Shaping a nanobody against a RimI-like acetylase from Brucellaceae

A protein surface that mixes carboxylates, hydrophobic rings and exposed backbone poses an awkward chemical problem. A binder has to cover the nonpolar parts while compensating the polar groups for the water it pushes aside. The site considered here, on the ribosomal protein S18 acetylase RimI-like enzyme from Brucellaceae, was such a surface, and the binder was a nanobody. All structures and outcomes below came from computational prediction rather than measurement, so real binding may differ.

Target sequence: MNQFVWRKMRDTDVTAVTDVANSVHPDFPEDISVFQDRFDLYPAGCFVLENDNNIVGYGISHPWALDEAPALNSLLEVLPPSASSYYLHDVALSEKARSGGNASKLLKLMVQQAQDDGFDAMALVAVNGSRPFWERQGFSVRDVAALAQKLKSYSDDAHYMVRFLKNI

Starting nanobody: EVKLVESGGGLVQPGGSLRLSCAASGFTNPIIRMGWYRQTPGKQRDLVADIFRGGSAYYGDSVKGRFTISRDNTKNTVYLQMNSLKPEDTAVYYCAAVEKGKDPETYWGQGTQVTVSS

The predicted pose of the binder on its target:
């Protein structure tokens, strides 16, 4: 069977990542500059899924403040000095790459990266009914009053979720 | 008690090199991030370079390609190799460290002067 292989994103992948995003996330459009910005700031948190030399998925993560989330389609421009969480910005898989455990494999890579850089917590905003998947991965909903407006800007079903990591 | 001790500053000609060091002591938890900031009189501290415990590094635009940050986790020491120095790099350079924890604080050194002048 053909294999799907996660690897670190390269600068030359940014266009293909944007194309996958446009296909998978039509309700959450983001400009190519958003993907370039994340890659420039924290390339260690940027991954692509390859199948037959084609990019069929991606994962973007970066340091960020706990209990905060970036606005959709926005540039980070800098990493905050007190970035205490490992924020999962986006995970996207093309239709043919779904149902093979590829999202769980990426999460293992992101957990390892977060632990290597010394983070105690991972965070994300779950949308599109994805909350049960993230709960199975050890994330829990975290109610943050200051995030209420930003979560509504994502969708009515958006949840800010956190997973605390053990590092030994 | 937490202590950050910078060294390696000084006077250098344009195009020269310097290597800064900062030794951290007194931390009870791992240091997840160490970095260098610089400040000229009347201005805010600007990020120069930052490095996470696993070695992921991030640089300010004005120093990218000229400066290299590294760290030795066994000595809790961060280094900044500064090459191709310009007069614009003249500043007080501060070491910063962030301790692992639920309410991370940034700890600062006393600063070391770097002067790039002929």
């Amino acid at each position: 069977m053909n294999q799907f292989v996660w690897r670190k994103m390269r600068d030359t992948d940014v266009t293909a990542v944007t194309d996958v995003a446009n296909s998978v996330h039509p309700d959450f459009p983001e400009d190519i500059s958003v993907f370039q910005d994340r890659f420039d700031l924290y390339p260690a948190g940027c991954f692509v899924l390859e199948n037959d030399n084609n990019i069929v998925g991606y994962g973007i993560s970066h340091p960020w403040a706990l209990d905060e989330a970036p606005a959709l389609n926005s540039l980070l421009e800098v990493l905050p000095p007190s970035a205490s969480s490992y924020y999962l910005h986006d995970v996207a898989l093309s239709e043919k790459a779904r149902s093979g455990g590829n999202a769980s494999k990426l999460l293992k890579l992101m957990v390892q990266q977060a632990q290597d850089d010394g983070f105690d917590a991972m965070a994300l905003v779950a949308v599109n009914g994805s909350r049960p998947f993230w709960e199975r991965q050890g994330f829990s909903v975290r109610d943050v009053a200051a995030l209420a407006q930003k979560l509504k800007s994502y969708s009515d079903d958006a949840h800010y979720m956190v997973r605390f990591l053990k590092n030994i | 008690e937490v202590k950050l001790v910078e060294s390696g500053g000084g006077l250098v000609q344009p195009g020269g090199s310097l290597r800064l060091s900062c030794a951290a002591s007194g931390f009870t938890n791992p240091i997840i991030r160490m970095g260098w900031y610089r400040q000229t009189p009347g201005k805010q501290r600007d990020l120069v370079a930052d490095i996470f415990r696993g070695g992921s590094a991030y640089y300010g635009d004005s120093v990218k390609g000229r400066f290299t940050i590294s760290r030795d986790n066994t000595k809790n020491t961060v280094y900044l190799q500064m090459n191709s120095l310009k007069p614009e790099d003249t500043a007080v350079y501060y070491c910063a460290a962030v301790e692992k924890g639920k309410d991370p604080e940034t700890y600062w050194g006393q600063g070391t002067q770097v002067t790039v002048s002929s």

Residues are numbered sequentially along each chain, without an antibody numbering scheme. At the start, the nanobody's CDR2 loop set Phe52, Gly54, Ser56 and Tyr58 against the region around target Tyr42 and Asp117. Ile32 and Arg33 of CDR1 and Lys100 and Pro104 of CDR3 met neighbouring target loops. Each variant was made from, and compared with, the parent sequence, meaning the best design up to that point.

With S56A, the modelled interaction got weaker. Binder Ser56 had rested on target Tyr42 and hydrogen bonded to target Gln113 and Asp117, whereas the alanine variant could not be placed reliably. Alanine is serine without its hydroxyl, so those bonds were the likely loss.

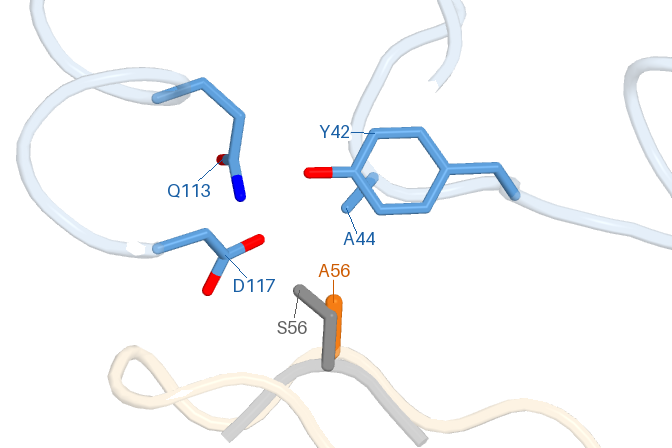
S56A is shown near target Tyr42, Gln113 and Asp117, with the old side chain in gray, the new one in orange and target residues in blue. Only one of the repeated predictions is pictured each time, with dashes for its possible hydrogen bonds; the text counts only contacts that most of the models share.

G55N left the modelled interaction about the same. Glycine and asparagine both only grazed target Asp117, so the added amide apparently found no partner. The mutation was not kept.

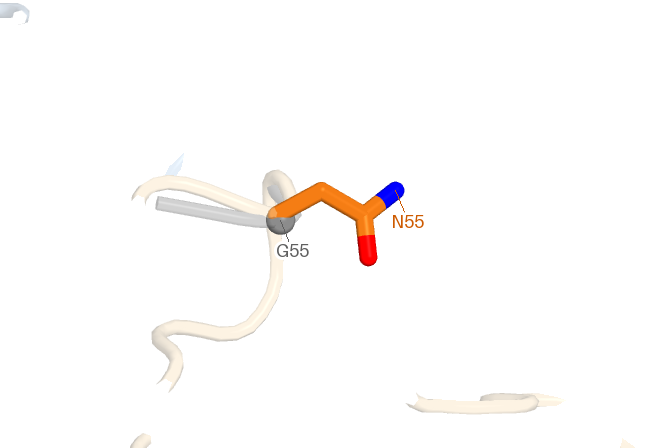
G55N is shown with no target residue near enough to be drawn.

V98Y also made little difference to the modelled interaction and was set aside. Valine had brushed target Pro81, and tyrosine extended that faint contact to target Ser82 and Ser84. The larger side chain reached further without settling against anything.

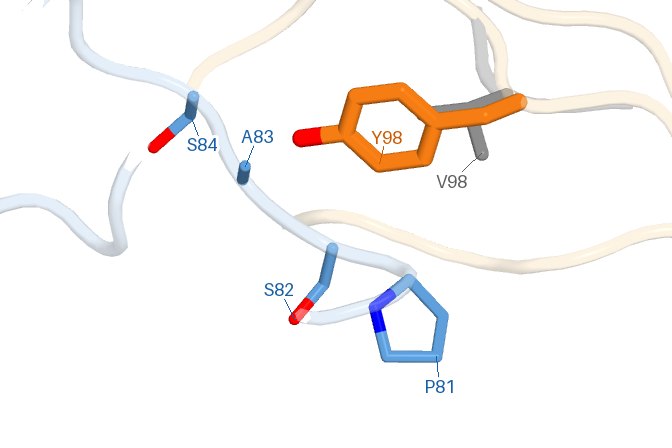
V98Y is shown beside the target stretch from Pro81 to Ser84.

F52L/S56L made the modelled interaction much weaker. Binder Phe52 had lain against target Tyr42, Pro63, Asp117 and Phe119, and the variant had no dependable binding geometry. Both a flat aromatic ring and the serine hydroxyl were gone, so their separate costs could not be told apart.

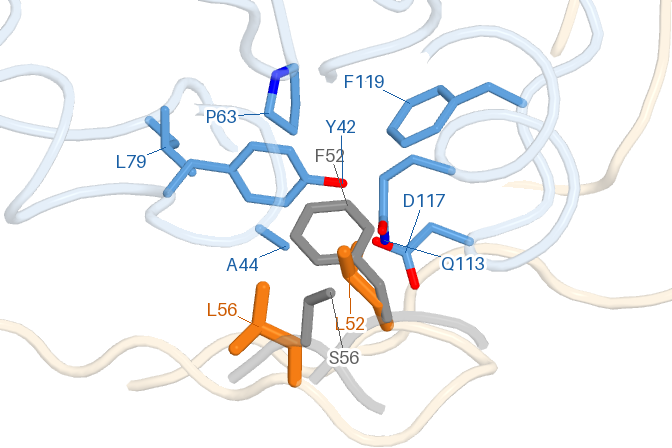
F52L/S56L is shown with target Tyr42, Pro63, Gln113, Asp117 and Phe119.

For F52E/Y58L, the modelled interaction was far weaker, with no convincing placement. Glutamate brought a negative charge to a largely hydrophobic patch beside target Asp117, while leucine replaced the binder ring that had covered target Leu41. Either change could have done the damage.

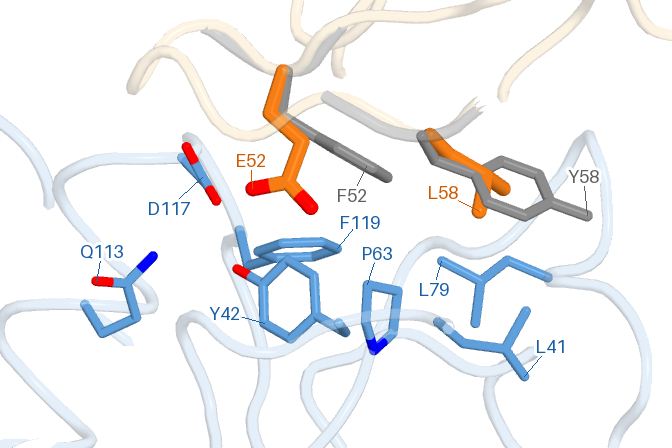
F52E/Y58L is laid onto the parent's pose, near target Leu41, Tyr42, Pro63, Asp117 and Phe119.

R53F/S56Y greatly weakened the modelled interaction. Binder Arg53 had only skimmed target Asp116 and Asp117, and the new contacts could not be trusted. Tyrosine has a hydroxyl, but probably holds it too far out to replace that of binder Ser56. Losing a positive charge near two aspartates may also have mattered.

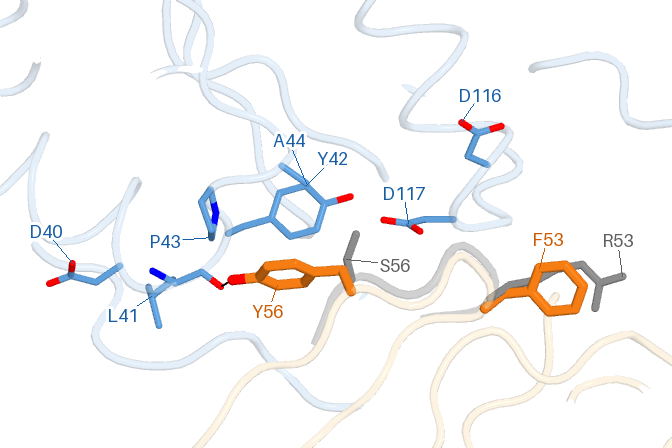
R53F/S56Y is shown with target Leu41, Tyr42, Asp116 and Asp117.

S56R on its own made the modelled interaction much weaker. Arginine might seem a natural partner for target Asp117, yet the serine's hydrogen bonds gave way to an uncertain complex. This suggested that a close fit mattered more here than a complementary charge.

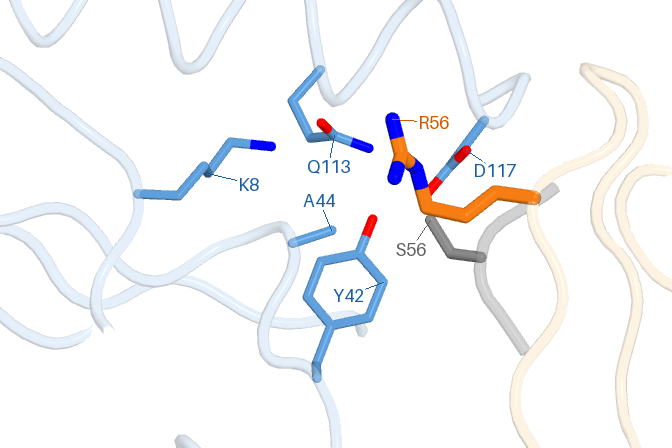
S56R is shown among target Lys8, Tyr42, Gln113 and Asp117.

After R33L, the modelled interaction was weaker. Binder Arg33 had donated a hydrogen bond to the backbone of target Pro81, which a leucine side chain cannot do. That loss may explain why the variant found no clear position on the target.

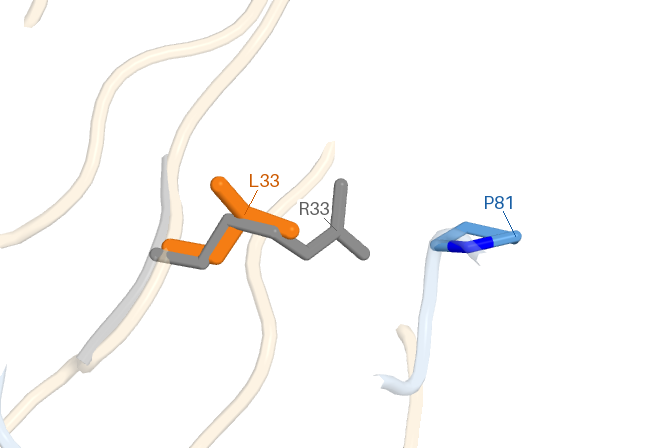
R33L is shown next to target Pro81.

I32V/S56I weakened the modelled interaction sharply and left the binding geometry unresolved. Valine shortened the binder side chain that lay on target Gly118, and isoleucine put a branched hydrocarbon where serine had bonded to target Gln113 and Asp117. The earlier variants made position 56 the likelier cause, although this pair did not isolate it.

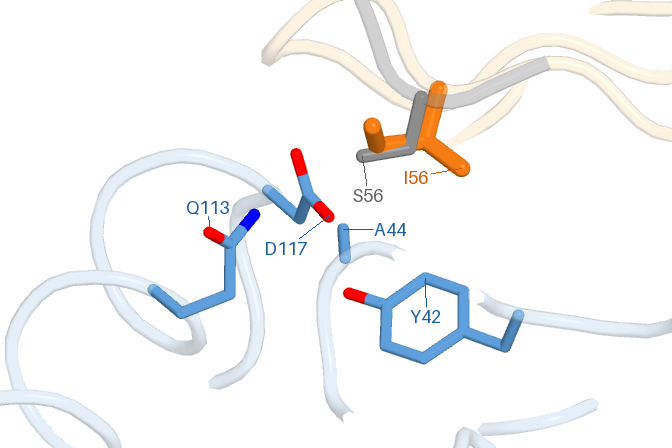
S56I is shown with target Tyr42, Ala44, Gln113 and Asp117.

R33E produced a much weaker modelled interaction, again without a trustworthy placement. Like leucine, glutamate cannot donate the bond to target Pro81. It would also present a negative charge to backbone carbonyl oxygens, a plausible reason for the larger penalty.

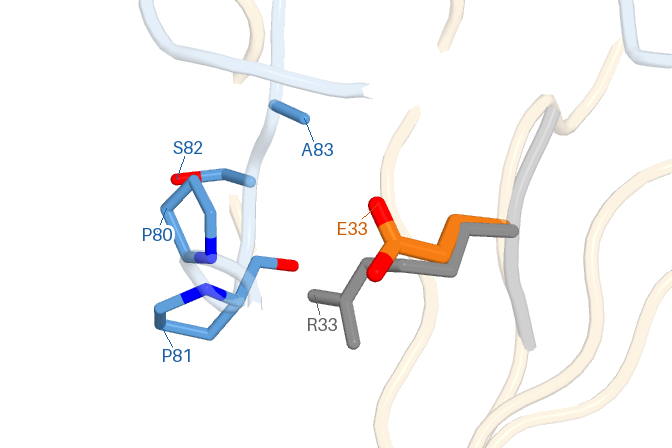
R33E is shown beside the target stretch from Pro80 to Ala83.

With G54P, the modelled interaction became far weaker. The backbone of binder Gly54 had hydrogen bonded to target Asp117 and to the backbone of target Asp116, and no reliable arrangement replaced this. Proline lacks an amide hydrogen and restricts how a loop can turn, so it probably disturbed both the bonding and the shape of CDR2.

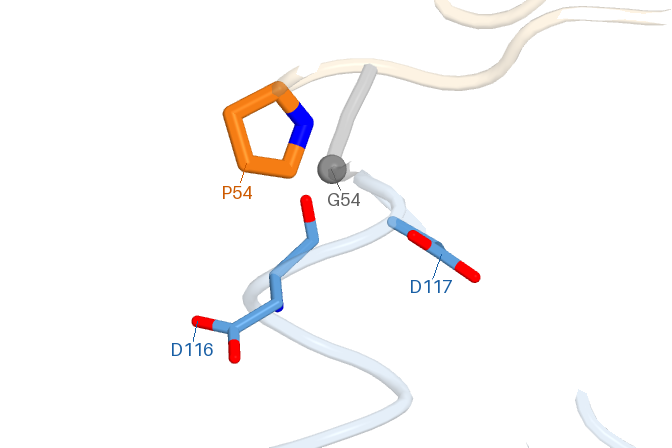
G54P is shown against target Asp116 and Asp117.

I32T left the modelled interaction essentially unchanged. Threonine sat on target Gly118 as isoleucine had, suggesting that a smaller, more polar branched residue could supply this contact. The starting design remained the parent sequence.

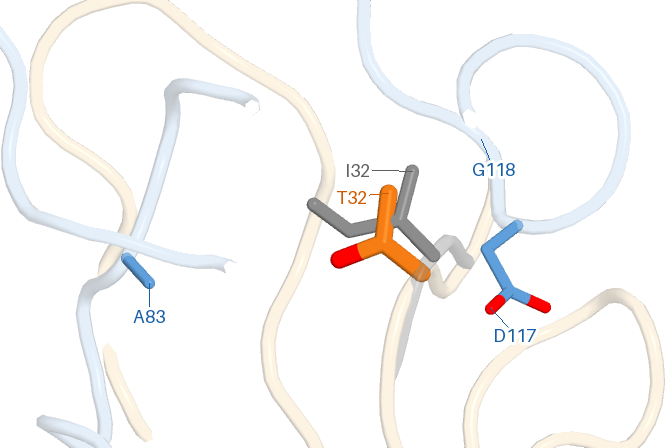
I32T is shown with target Ala83, Asp117 and Gly118.

V98S/K100Q made the modelled interaction stronger. Binder Lys100 had formed a salt bridge with target Asp120. Glutamine gave that up but stayed against the aspartate and hydrogen bonded to the backbone of target Gly118. Binder Ser98, like valine, hardly reached target Pro81, while binder Ile32 gained contact with target Phe119. Exposed salt bridges often contribute little because water competes for both charges, so the exchange may have been favorable, though neither mutation was tested alone. Both entered the parent sequence.

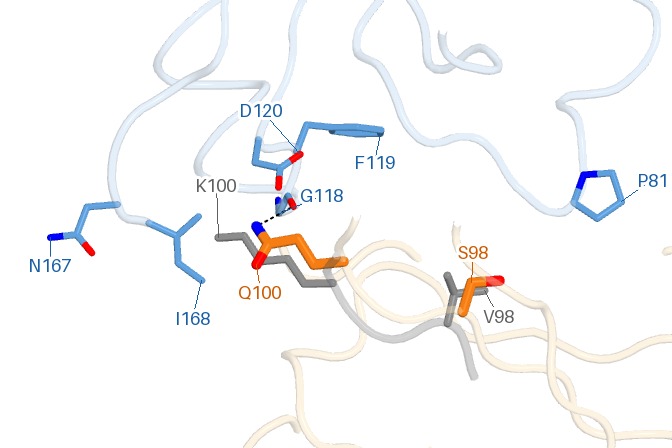
V98S/K100Q is shown with target Pro81, Gly118, Phe119 and Asp120.

R53F/Y58N gave a much weaker modelled interaction than this new parent. Binder Arg53 had by now settled against target Asp117 and Gly118, and binder Tyr58 still covered target Leu41. The variant could not be positioned with confidence, perhaps because it lacked both the cation beside an acidic patch and the ring over the leucine.

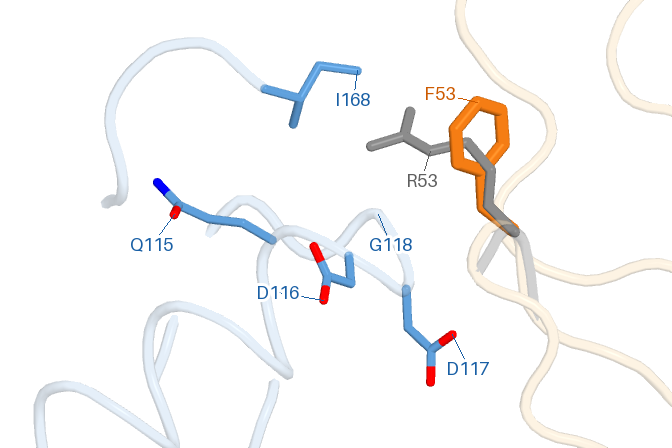
R53F is shown with the variant laid onto the parent's pose, near target Asp116, Asp117 and Gly118.

S56G weakened the modelled interaction greatly, leaving no well-defined complex. Glycine cannot crowd its neighbours, so excess bulk could not explain every result at this position. What all the replacements lacked was a hydroxyl close to the backbone, placed to meet target Gln113 and Asp117. Glycine may have loosened the loop as well.

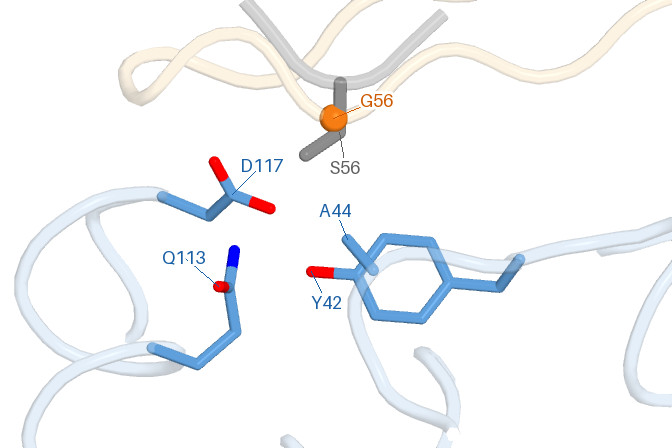
S56G is shown near target Tyr42, Ala44, Gln113 and Asp117.

With F52Y, the modelled interaction grew stronger. In the parent, binder Phe52 lay against target Pro63, Asp117 and Phe119 but no longer against target Tyr42. Tyrosine kept those contacts and restored the missing one. Elsewhere, binder Ser98 gained a hydrogen bond to the backbone of target Pro81, while binder Arg33 lost one to the backbone of target Pro80. The new hydroxyl had no evident bond to the target, so the benefit may have come from a subtle reseating around the retained ring. The mutation was carried forward.

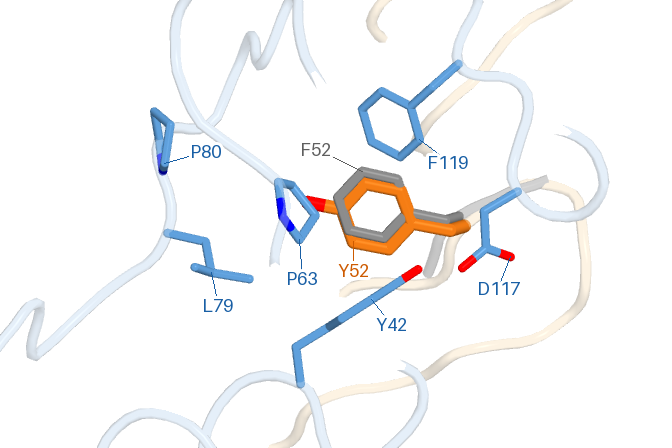
F52Y is shown among target Tyr42, Pro63, Asp117 and Phe119.

P104G strengthened the modelled interaction and was kept. Glycine gave up the proline's contact with target Ser84 but preserved its backbone hydrogen bond to target Ser82. The gains appeared next door, where binder Asp103 came to rest on target Ala65 and hydrogen bonded to the backbones of target Leu66 and Ser84. Removing the rigid ring probably let CDR3 adopt a shape that brought this neighbour into reach.

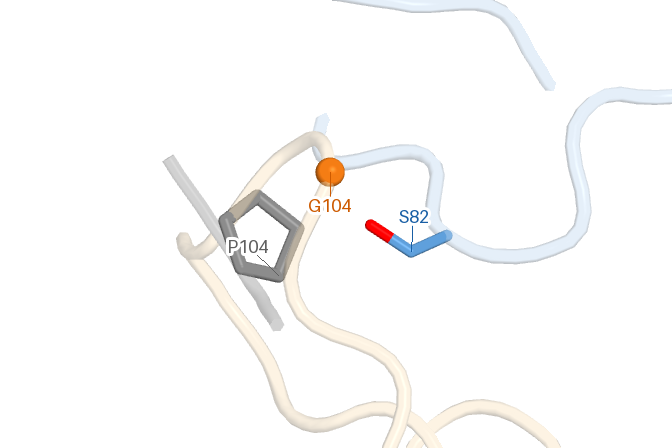
P104G is shown beside target Ser82, with the parent laid onto the variant's pose.

The best design overall carried F52Y/V98S/K100Q/P104G. Its modelled interaction was much stronger than that of the starting nanobody, and its interface was predicted with confidence.

Final nanobody: EVKLVESGGGLVQPGGSLRLSCAASGFTNPIIRMGWYRQTPGKQRDLVADIYRGGSAYYGDSVKGRFTISRDNTKNTVYLQMNSLKPEDTAVYYCAASEQGKDGETYWGQGTQVTVSS

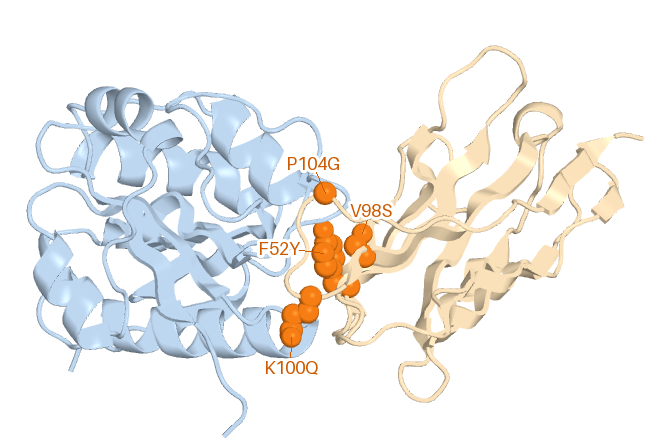
The whole final complex is shown with the target in pale blue, the binder in pale orange and the side chains that differ from the start as orange spheres.

Against this target, the predictions favored a binder anchored through CDR2. That meant an aromatic ring at position 52, preferably tyrosine, for the patch formed by target Tyr42, Pro63 and Phe119, with glycine at 54 and serine at 56 to hydrogen bond to the helix bearing target Asp117. Binder Arg53 and Tyr58 also made contacts, although they were changed only alongside other mutations. In CDR1, the predictions preferred Arg33 as a donor to the target backbone and accepted either isoleucine or threonine at 32.

In CDR3, they favored Ser98 and Gln100 as a pair of neutral polar side chains facing exposed target backbone, and a flexible Gly104 beside Asp103. The changes to avoid were proline at 54, leucine or glutamate at 33, and any tested replacement of Ser56, whether larger or smaller. Removing the rings at 52 or 58 also looked risky, while extra bulk at 55 or 98 brought no predicted gain.